Student: Which surface of this Roadblock/LAMTOR2 domain-containing protein from Methanosarcinales does the 66-residue minibinder cover?

The target is MTTMNALNQTLSDLHVRAAIEASAIVSRNGVLITANAPKDASLFAAMAATMLGAAEITAEGLHRKVPDRMIVESRYGRLIVTGAGRKMLLATLINPNTNLGMVLVEIEKTTENIVNIVERIRKLN

The starting binder is SRRKRERAVNHFDAAKRARLLLEASGDTSAQSTATIALLRRIEQAAVDYYEQVLRDEANGLGDDDD

Predicted starting complex, target first:
């Protein structure tokens, strides 16, 4: 199974297990790797990575620990941007009536899978 | 620290990518123009942060605490 296919499958599994409107795996330098549901997500990916990077640098300037995640709340839903190791992030969009706590559990499992997929390739080299 | 240097580079790259995509979109609205200008400032802030990390490393303060 290729890395891209494994990452695609990880997103598909997330959508089966949780009420996710849309999701994307993005490199921390803003490259869209893969997405489920959003079409033409390249600008969204770059902006999500920019937002998470800004939050991480801000946290360091005020505290010593990077944030676990960013959550942008609106009346149309929540955007959750979560780090997935040093290289990746997961962006997830949920509807306003979706239980955040339940989704965060599934997001954590998904970010662990992303890390394992990426580190597996690193160790093969 | 290596983590701080990587974070700075990633942040610069992400902001630059967003700006280039907006410029390529052809959207000349006031909102798009203002966003492009903001992204240029974010890119400069990422460079400034990277330079601060290098100064801290040269002074023996650059350990990565995360």
């Amino acid at each position: 199974m290729t890395t891209m296919n494994a990452l695609n499958q990880t997103l598909s599994d997330l959508h089966v297990r949780a009420a996710i409107e849309a999701s994307a795996i993005v490199s921390r330098n803003g490259v869209l790797i893969t997405a489920n549901a959003p079409k033409d997500a390249s600008l969204f990916a770059a902006m999500a990575a920019t937002m998470l990077g800004a939050a991480e640098i801000t946290a360091e300037g005020l505290h010593r620990k990077v944030p676990d995640r960013m959550i942008v709340e609106s009346r149309y839903g929540r955007l959750i941007v979560t780090g997935a190791g040093r290289k990746m992030l997961l962006a997830t969009l949920i509807n306003p009536n979706t239980n955040l706590g339940m989704v965060l559990v599934e997001i954590e499992k998904t970010t662990e899978n992303i890390v394992n997929i990426v580190e597996r390739i690193r160790k093969l080299n | 620290s290596r983590r701080k240097r990587e974070r700075a580079v990633n942040h610069f790259d992400a902001a630059k990518r967003a700006r280039l995509l907006l410029e390529a979109s052809g959207d000349t609205s006031a909102q798009s123009t203002a966003t492009i200008a903001l992204l240029r400032r974010i890119e400069q802030a990422a460079v400034d942060y990277y330079e601060q990390v290098l100064r801290d490393e040269a002074n023996g303060l650059g350990d990565d605490d995360d």

Tutor: It covers a helical face running from target S42 to E60, plus nearby loops, including R28 to V31. Binder helix 1 makes most contacts, with help from helix 2. All structures and outcomes here are computed, and none is measured. Each variant is compared with the reference, the best design so far.

Student: What does D13N+D48R do to the starting binder?

Tutor: Predicted binding is about the same. Binder position 13 rests against target N29 whether charged or neutral, and position 48 has no lasting contact either way. Binder R17 loses its hydrogen bond to the N29 backbone at no evident cost. The reference stays.

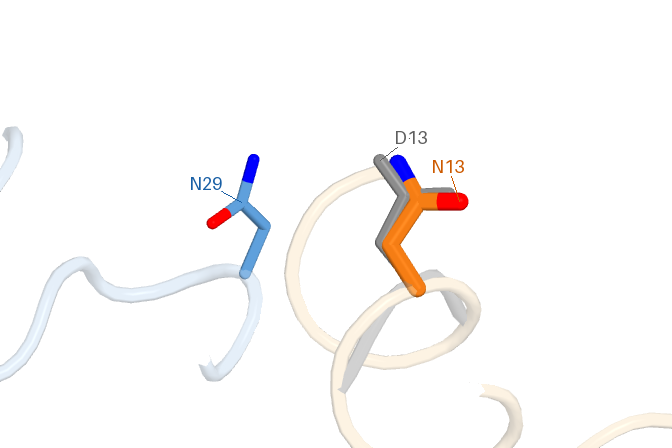
D13N beside target N29, with the old side chain gray, the new one orange and target residues blue. Only one of the repeated predictions is pictured each time, with dashes for its possible hydrogen bonds; a bond that most other predictions lack is treated as absent in the text.

Student: And A14V?

Tutor: Predicted affinity is much lower, and no reliable pose emerges. Binder A14 nestles against target N29 and A49, while its backbone hydrogen-bonds to the N29 backbone and to T50. Such a close approach probably leaves no room for a branched side chain.

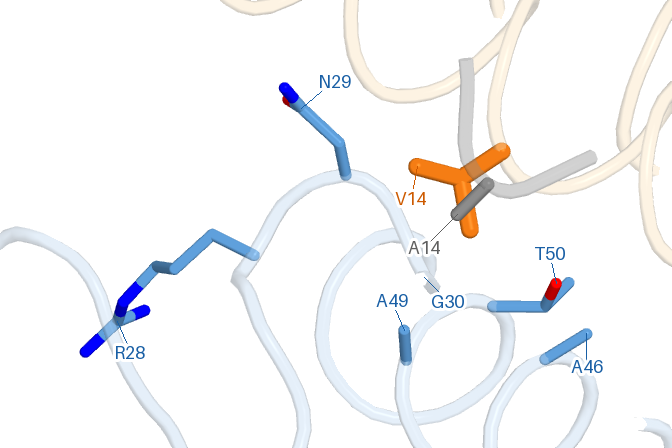
A14V with target R28, N29, G30, A46, A49 and T50.

Student: What about K4H+R17E?

Tutor: The pair is predicted to weaken binding greatly, leaving the pose uncertain. In the reference, binder K4 forms a salt bridge with target E60, and R17 lies across G30, V31 and A46. Losing the bridge or shortening R17 and reversing its charge could each matter.

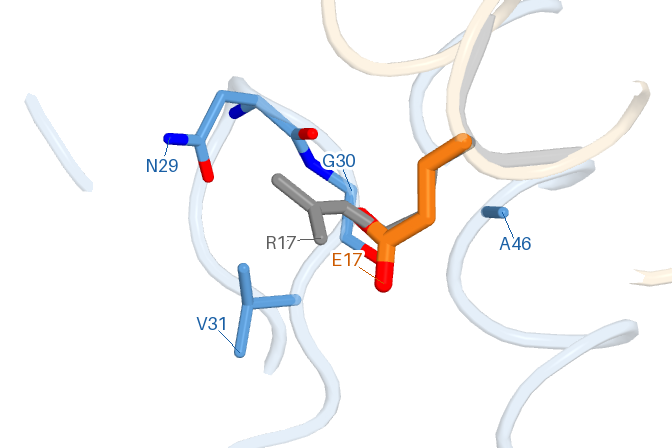
R17E, laid onto the earlier design's pose, with target N29, G30, V31 and A46.

Student: How does Y49F fare?

Tutor: Predicted affinity hardly changes, so the reference stands. The binder's ring still lies against target I57 and E60, but loses its hydrogen bond to E60. The hydroxyl seems dispensable.

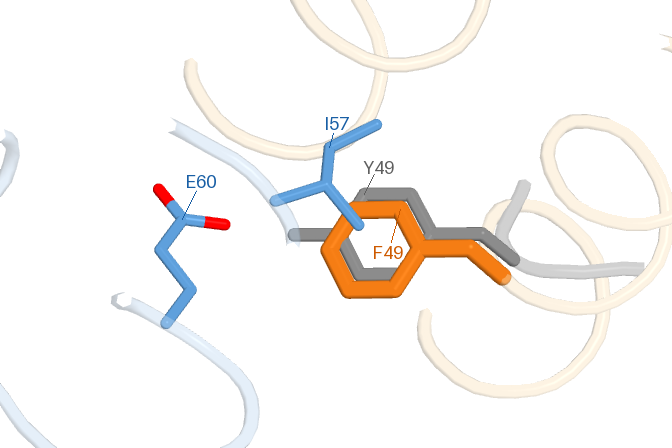
Y49F with target I57 and E60.

Student: And S25K+Y49R?

Tutor: Predicted binding is stronger, and this becomes the reference. Binder S25 had no stable contact, whereas K25 forms a salt bridge with target D40. Binder R49 still leans on I57 and replaces the hydrogen bond to E60 with a salt bridge. Both put positive charge near an acid, a plausible benefit, though their shares cannot be separated.

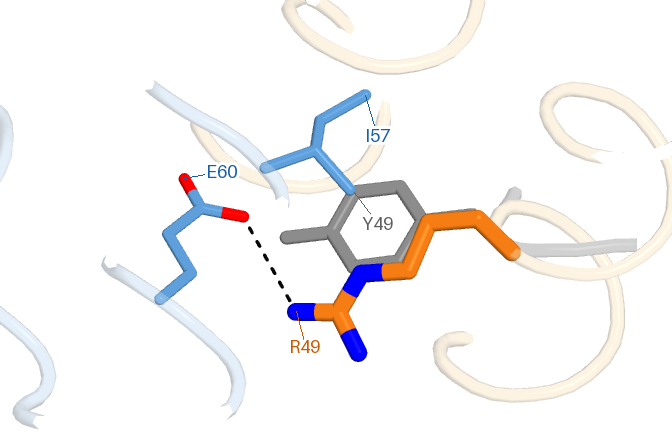
Y49R with target I57 and E60.

Student: What happens with N10E+R49Y?

Tutor: Predicted affinity is far lower. Binder E10 keeps contact with target R28 and gains a salt bridge to K87, but leaves N29. Binder Y49 returns to a hydrogen bond with E60. Either substitution may be responsible, and a new salt bridge evidently guarantees nothing.

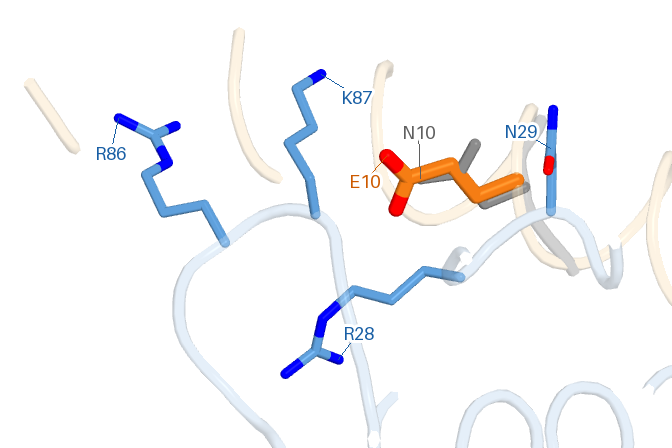
N10E with target R28, N29, R86 and K87.

Student: What about K4Q+A15R?

Tutor: Predicted binding is much weaker, with no dependable pose. In this reference, binder K4 only grazes target E60, while the A15 backbone hydrogen-bonds to T50. Crowding by arginine is the likelier explanation, though it is not isolated.

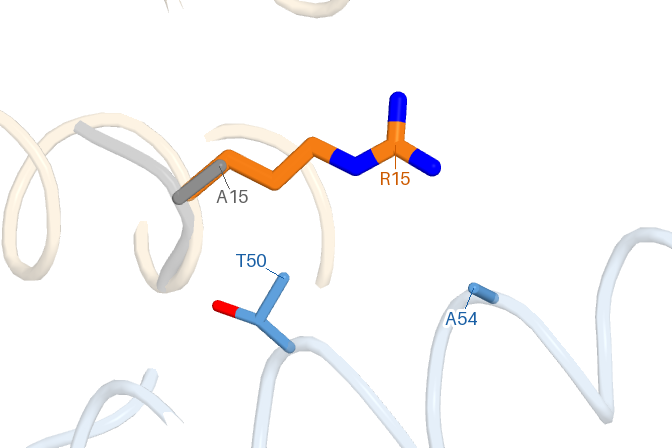
A15R with target T50 and A54.

Student: And R3Y+A15Q?

Tutor: Together they are predicted to weaken binding sharply. Binder Y3 stays against target R86 without the like-charge pairing, and Q15 keeps the backbone hydrogen bond while adding contact with T50. However, binder R7 loses its salt bridge to E56 and its packing against I57 and E60. A larger residue at 15 may shift the helix, but Y3 could contribute.

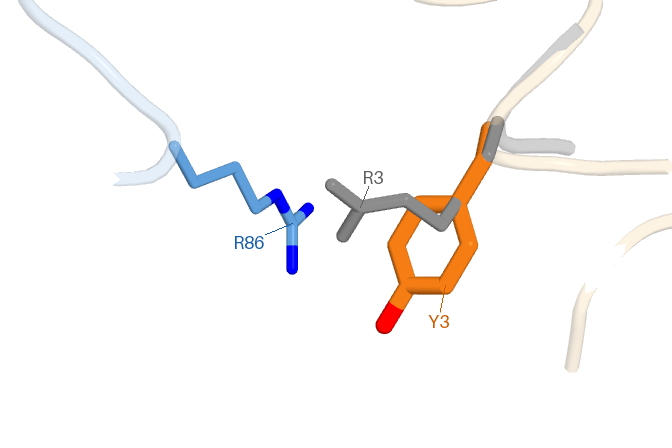
R3Y with target R86.

Student: How about A14L+K25N?

Tutor: Predicted affinity falls steeply, and the binder cannot be placed reliably. Leucine probably overfills the space by target N29 and A49, as valine appeared to. Binder N25 also lacks the charge that paired with D40, so both may hurt.

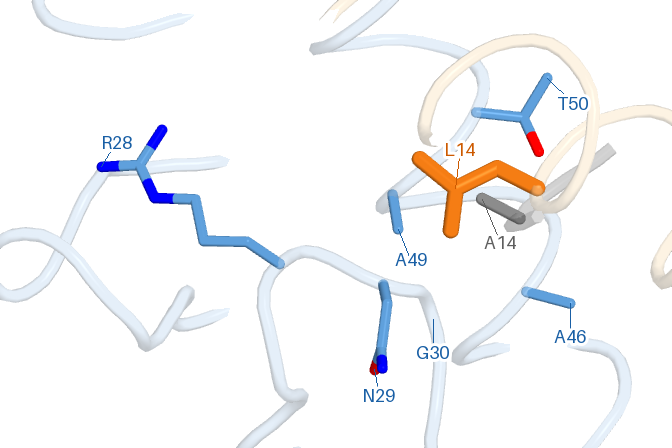
A14L with target R28, N29, G30, A46, A49 and T50.

Student: What does A8F+L21H do?

Tutor: Predicted binding is far weaker. Binder F8 presses on target I57, which alanine only brushed, and H21 meets S42 and L43 as leucine did. Meanwhile, binder R7 loses its salt bridge to E56 and its packing against E56 and E60. This variant cannot show which substitution is responsible.

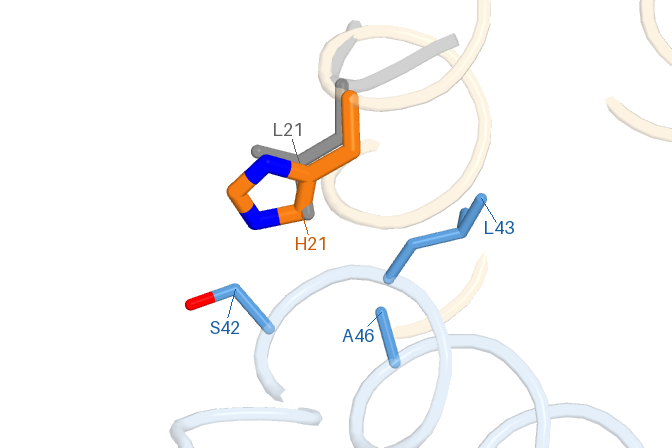
L21H with target S42, L43 and A46.

Student: And V47I?

Tutor: Predicted affinity is essentially unchanged, and the reference is kept. Neither residue at this binder position in helix 2 touches the target consistently, so the extra carbon has little to act on.

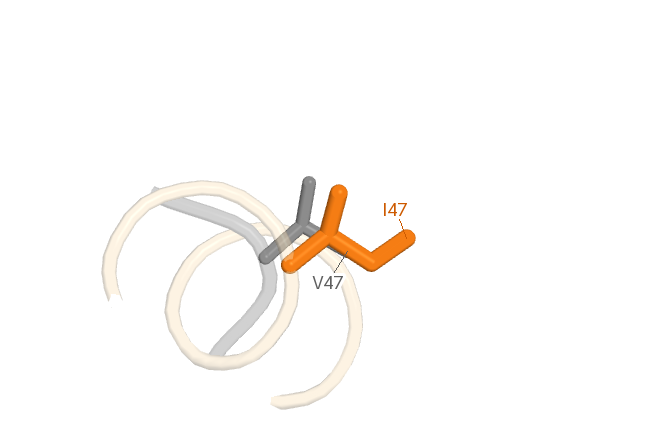
V47I, with no target residue close enough to draw.

Student: What about H11K+L21A?

Tutor: These are predicted to weaken binding severely, and no trustworthy pose results. In the reference, binder H11 covers target T50, G53, A54 and I57 and hydrogen-bonds to the T50 backbone. Lysine would bring charge to that largely nonpolar patch, while alanine at 21 would offer less to L43. Either could explain the loss.

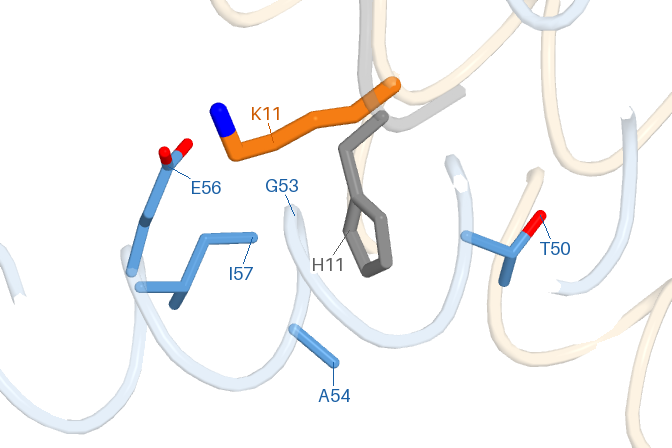
H11K with target T50, G53, A54, E56 and I57.

Student: How does R7L+D13L fare?

Tutor: Predicted binding is weaker. Binder L7 still touches target E56 and I57 but cannot form arginine's salt bridges with E56 and E60. Binder K4 picks up a bridge to E60, apparently without compensating. Since L13 still rests on N29, the lost charge at 7 is the more probable cause.

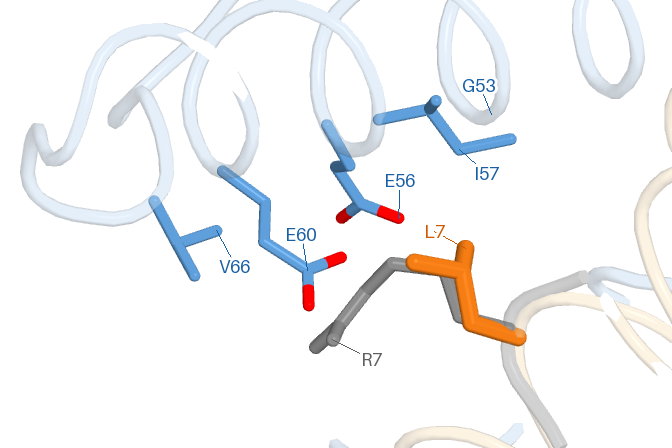
R7L with target G53, E56, I57, E60 and V66.

Student: And A14G?

Tutor: Predicted affinity is much lower. Binder G14 keeps the backbone hydrogen bonds to target N29 and T50 but loses the packing against N29 and A49. Glycine also tends to destabilize helices. Given the valine and leucine results, a methyl group seems to be just what fits.

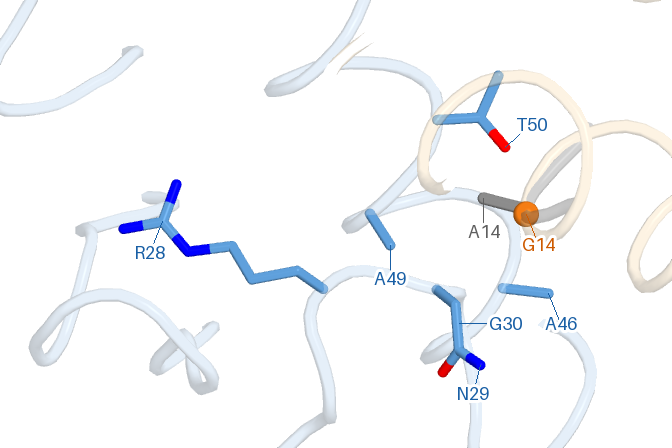
A14G with target R28, N29, G30, A46, A49 and T50.

Student: What does L21H do alone?

Tutor: It is predicted to weaken binding greatly, so the earlier drop need not involve A8F. Histidine still contacts target S42 and L43, but its polar ring probably suits L43 poorly. Farther along the binder, H11 gains a hydrogen bond to E56 while R7 loses hold of E56 and I57, suggesting a shifted helix.

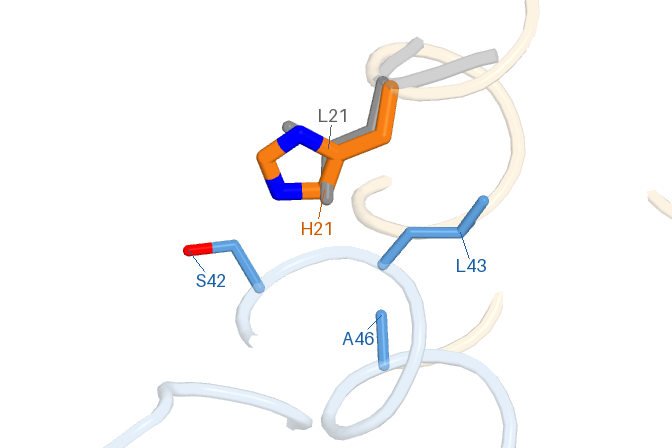
L21H with target S42, L43 and A46.

Student: And R3M?

Tutor: Predicted binding stays about level, leaving the reference in place. Binder M3 removes the positive charge near target R86 but also gives up the contact. The effects may cancel, or both may be minor.

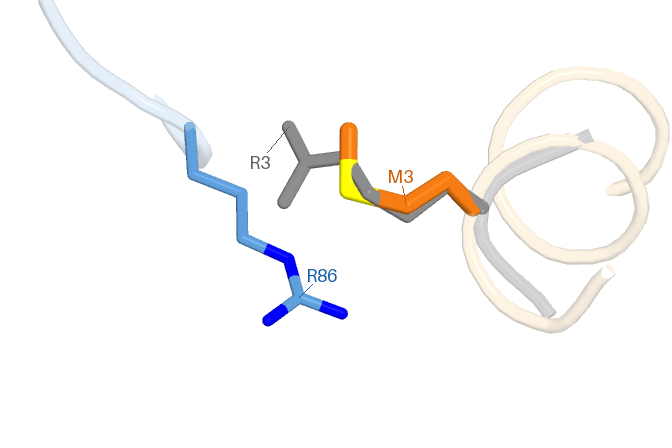
R3M with target R86.

Student: What about H11L?

Tutor: Predicted affinity is higher, and this variant becomes the reference. Binder L11 covers target T50, G53, A54 and I57 as histidine did, without the hydrogen bond to the T50 backbone. Binder R7 also loses its E56 salt bridge and I57 contact. A nonpolar side chain probably matches this patch well enough to outweigh those losses.

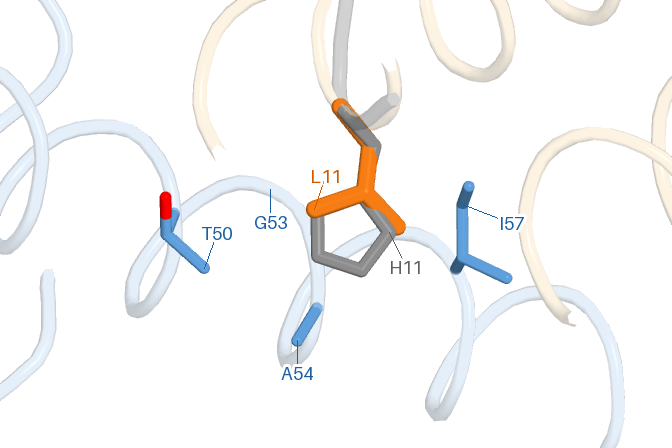
H11L with target T50, G53, A54 and I57.

Student: Which design is best overall?

Tutor: The one carrying H11L+S25K+Y49R. Its predicted binding is much stronger than the starting binder's, and its interface is modelled with confidence.

Its sequence is SRRKRERAVNLFDAAKRARLLLEAKGDTSAQSTATIALLRRIEQAAVDRYEQVLRDEANGLGDDDD

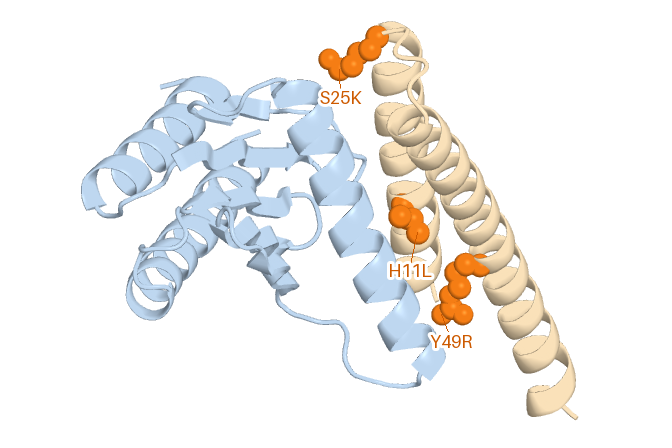
The final complex, with the target pale blue, the binder pale orange and side chains that differ from the start as orange spheres.

Student: So what does this target want from a binder?

Tutor: The predictions favor a closely fitting, mostly nonpolar center. On the binder, that means leucine at 11 over target T50 to I57, alanine at 14 against N29 and A49, and leucine at 21 against L43. Position 15 probably needs to stay small, though it changes only in pairs. Binder A18, L22, L39 and I42 complete the packing, but their preferences are untested.

Around that center, the predictions favor positive side chains near target acids, with binder K25 by D40 and R7 and R49 by E60, and R17 kept over G30 and V31. That evidence also comes from paired substitutions. Binder positions 3, 13, 47 and 48 tolerate at least some change. The predictions argue against enlarging or removing the methyl at 14, placing histidine at 21, and assuming that an added contact improves a design.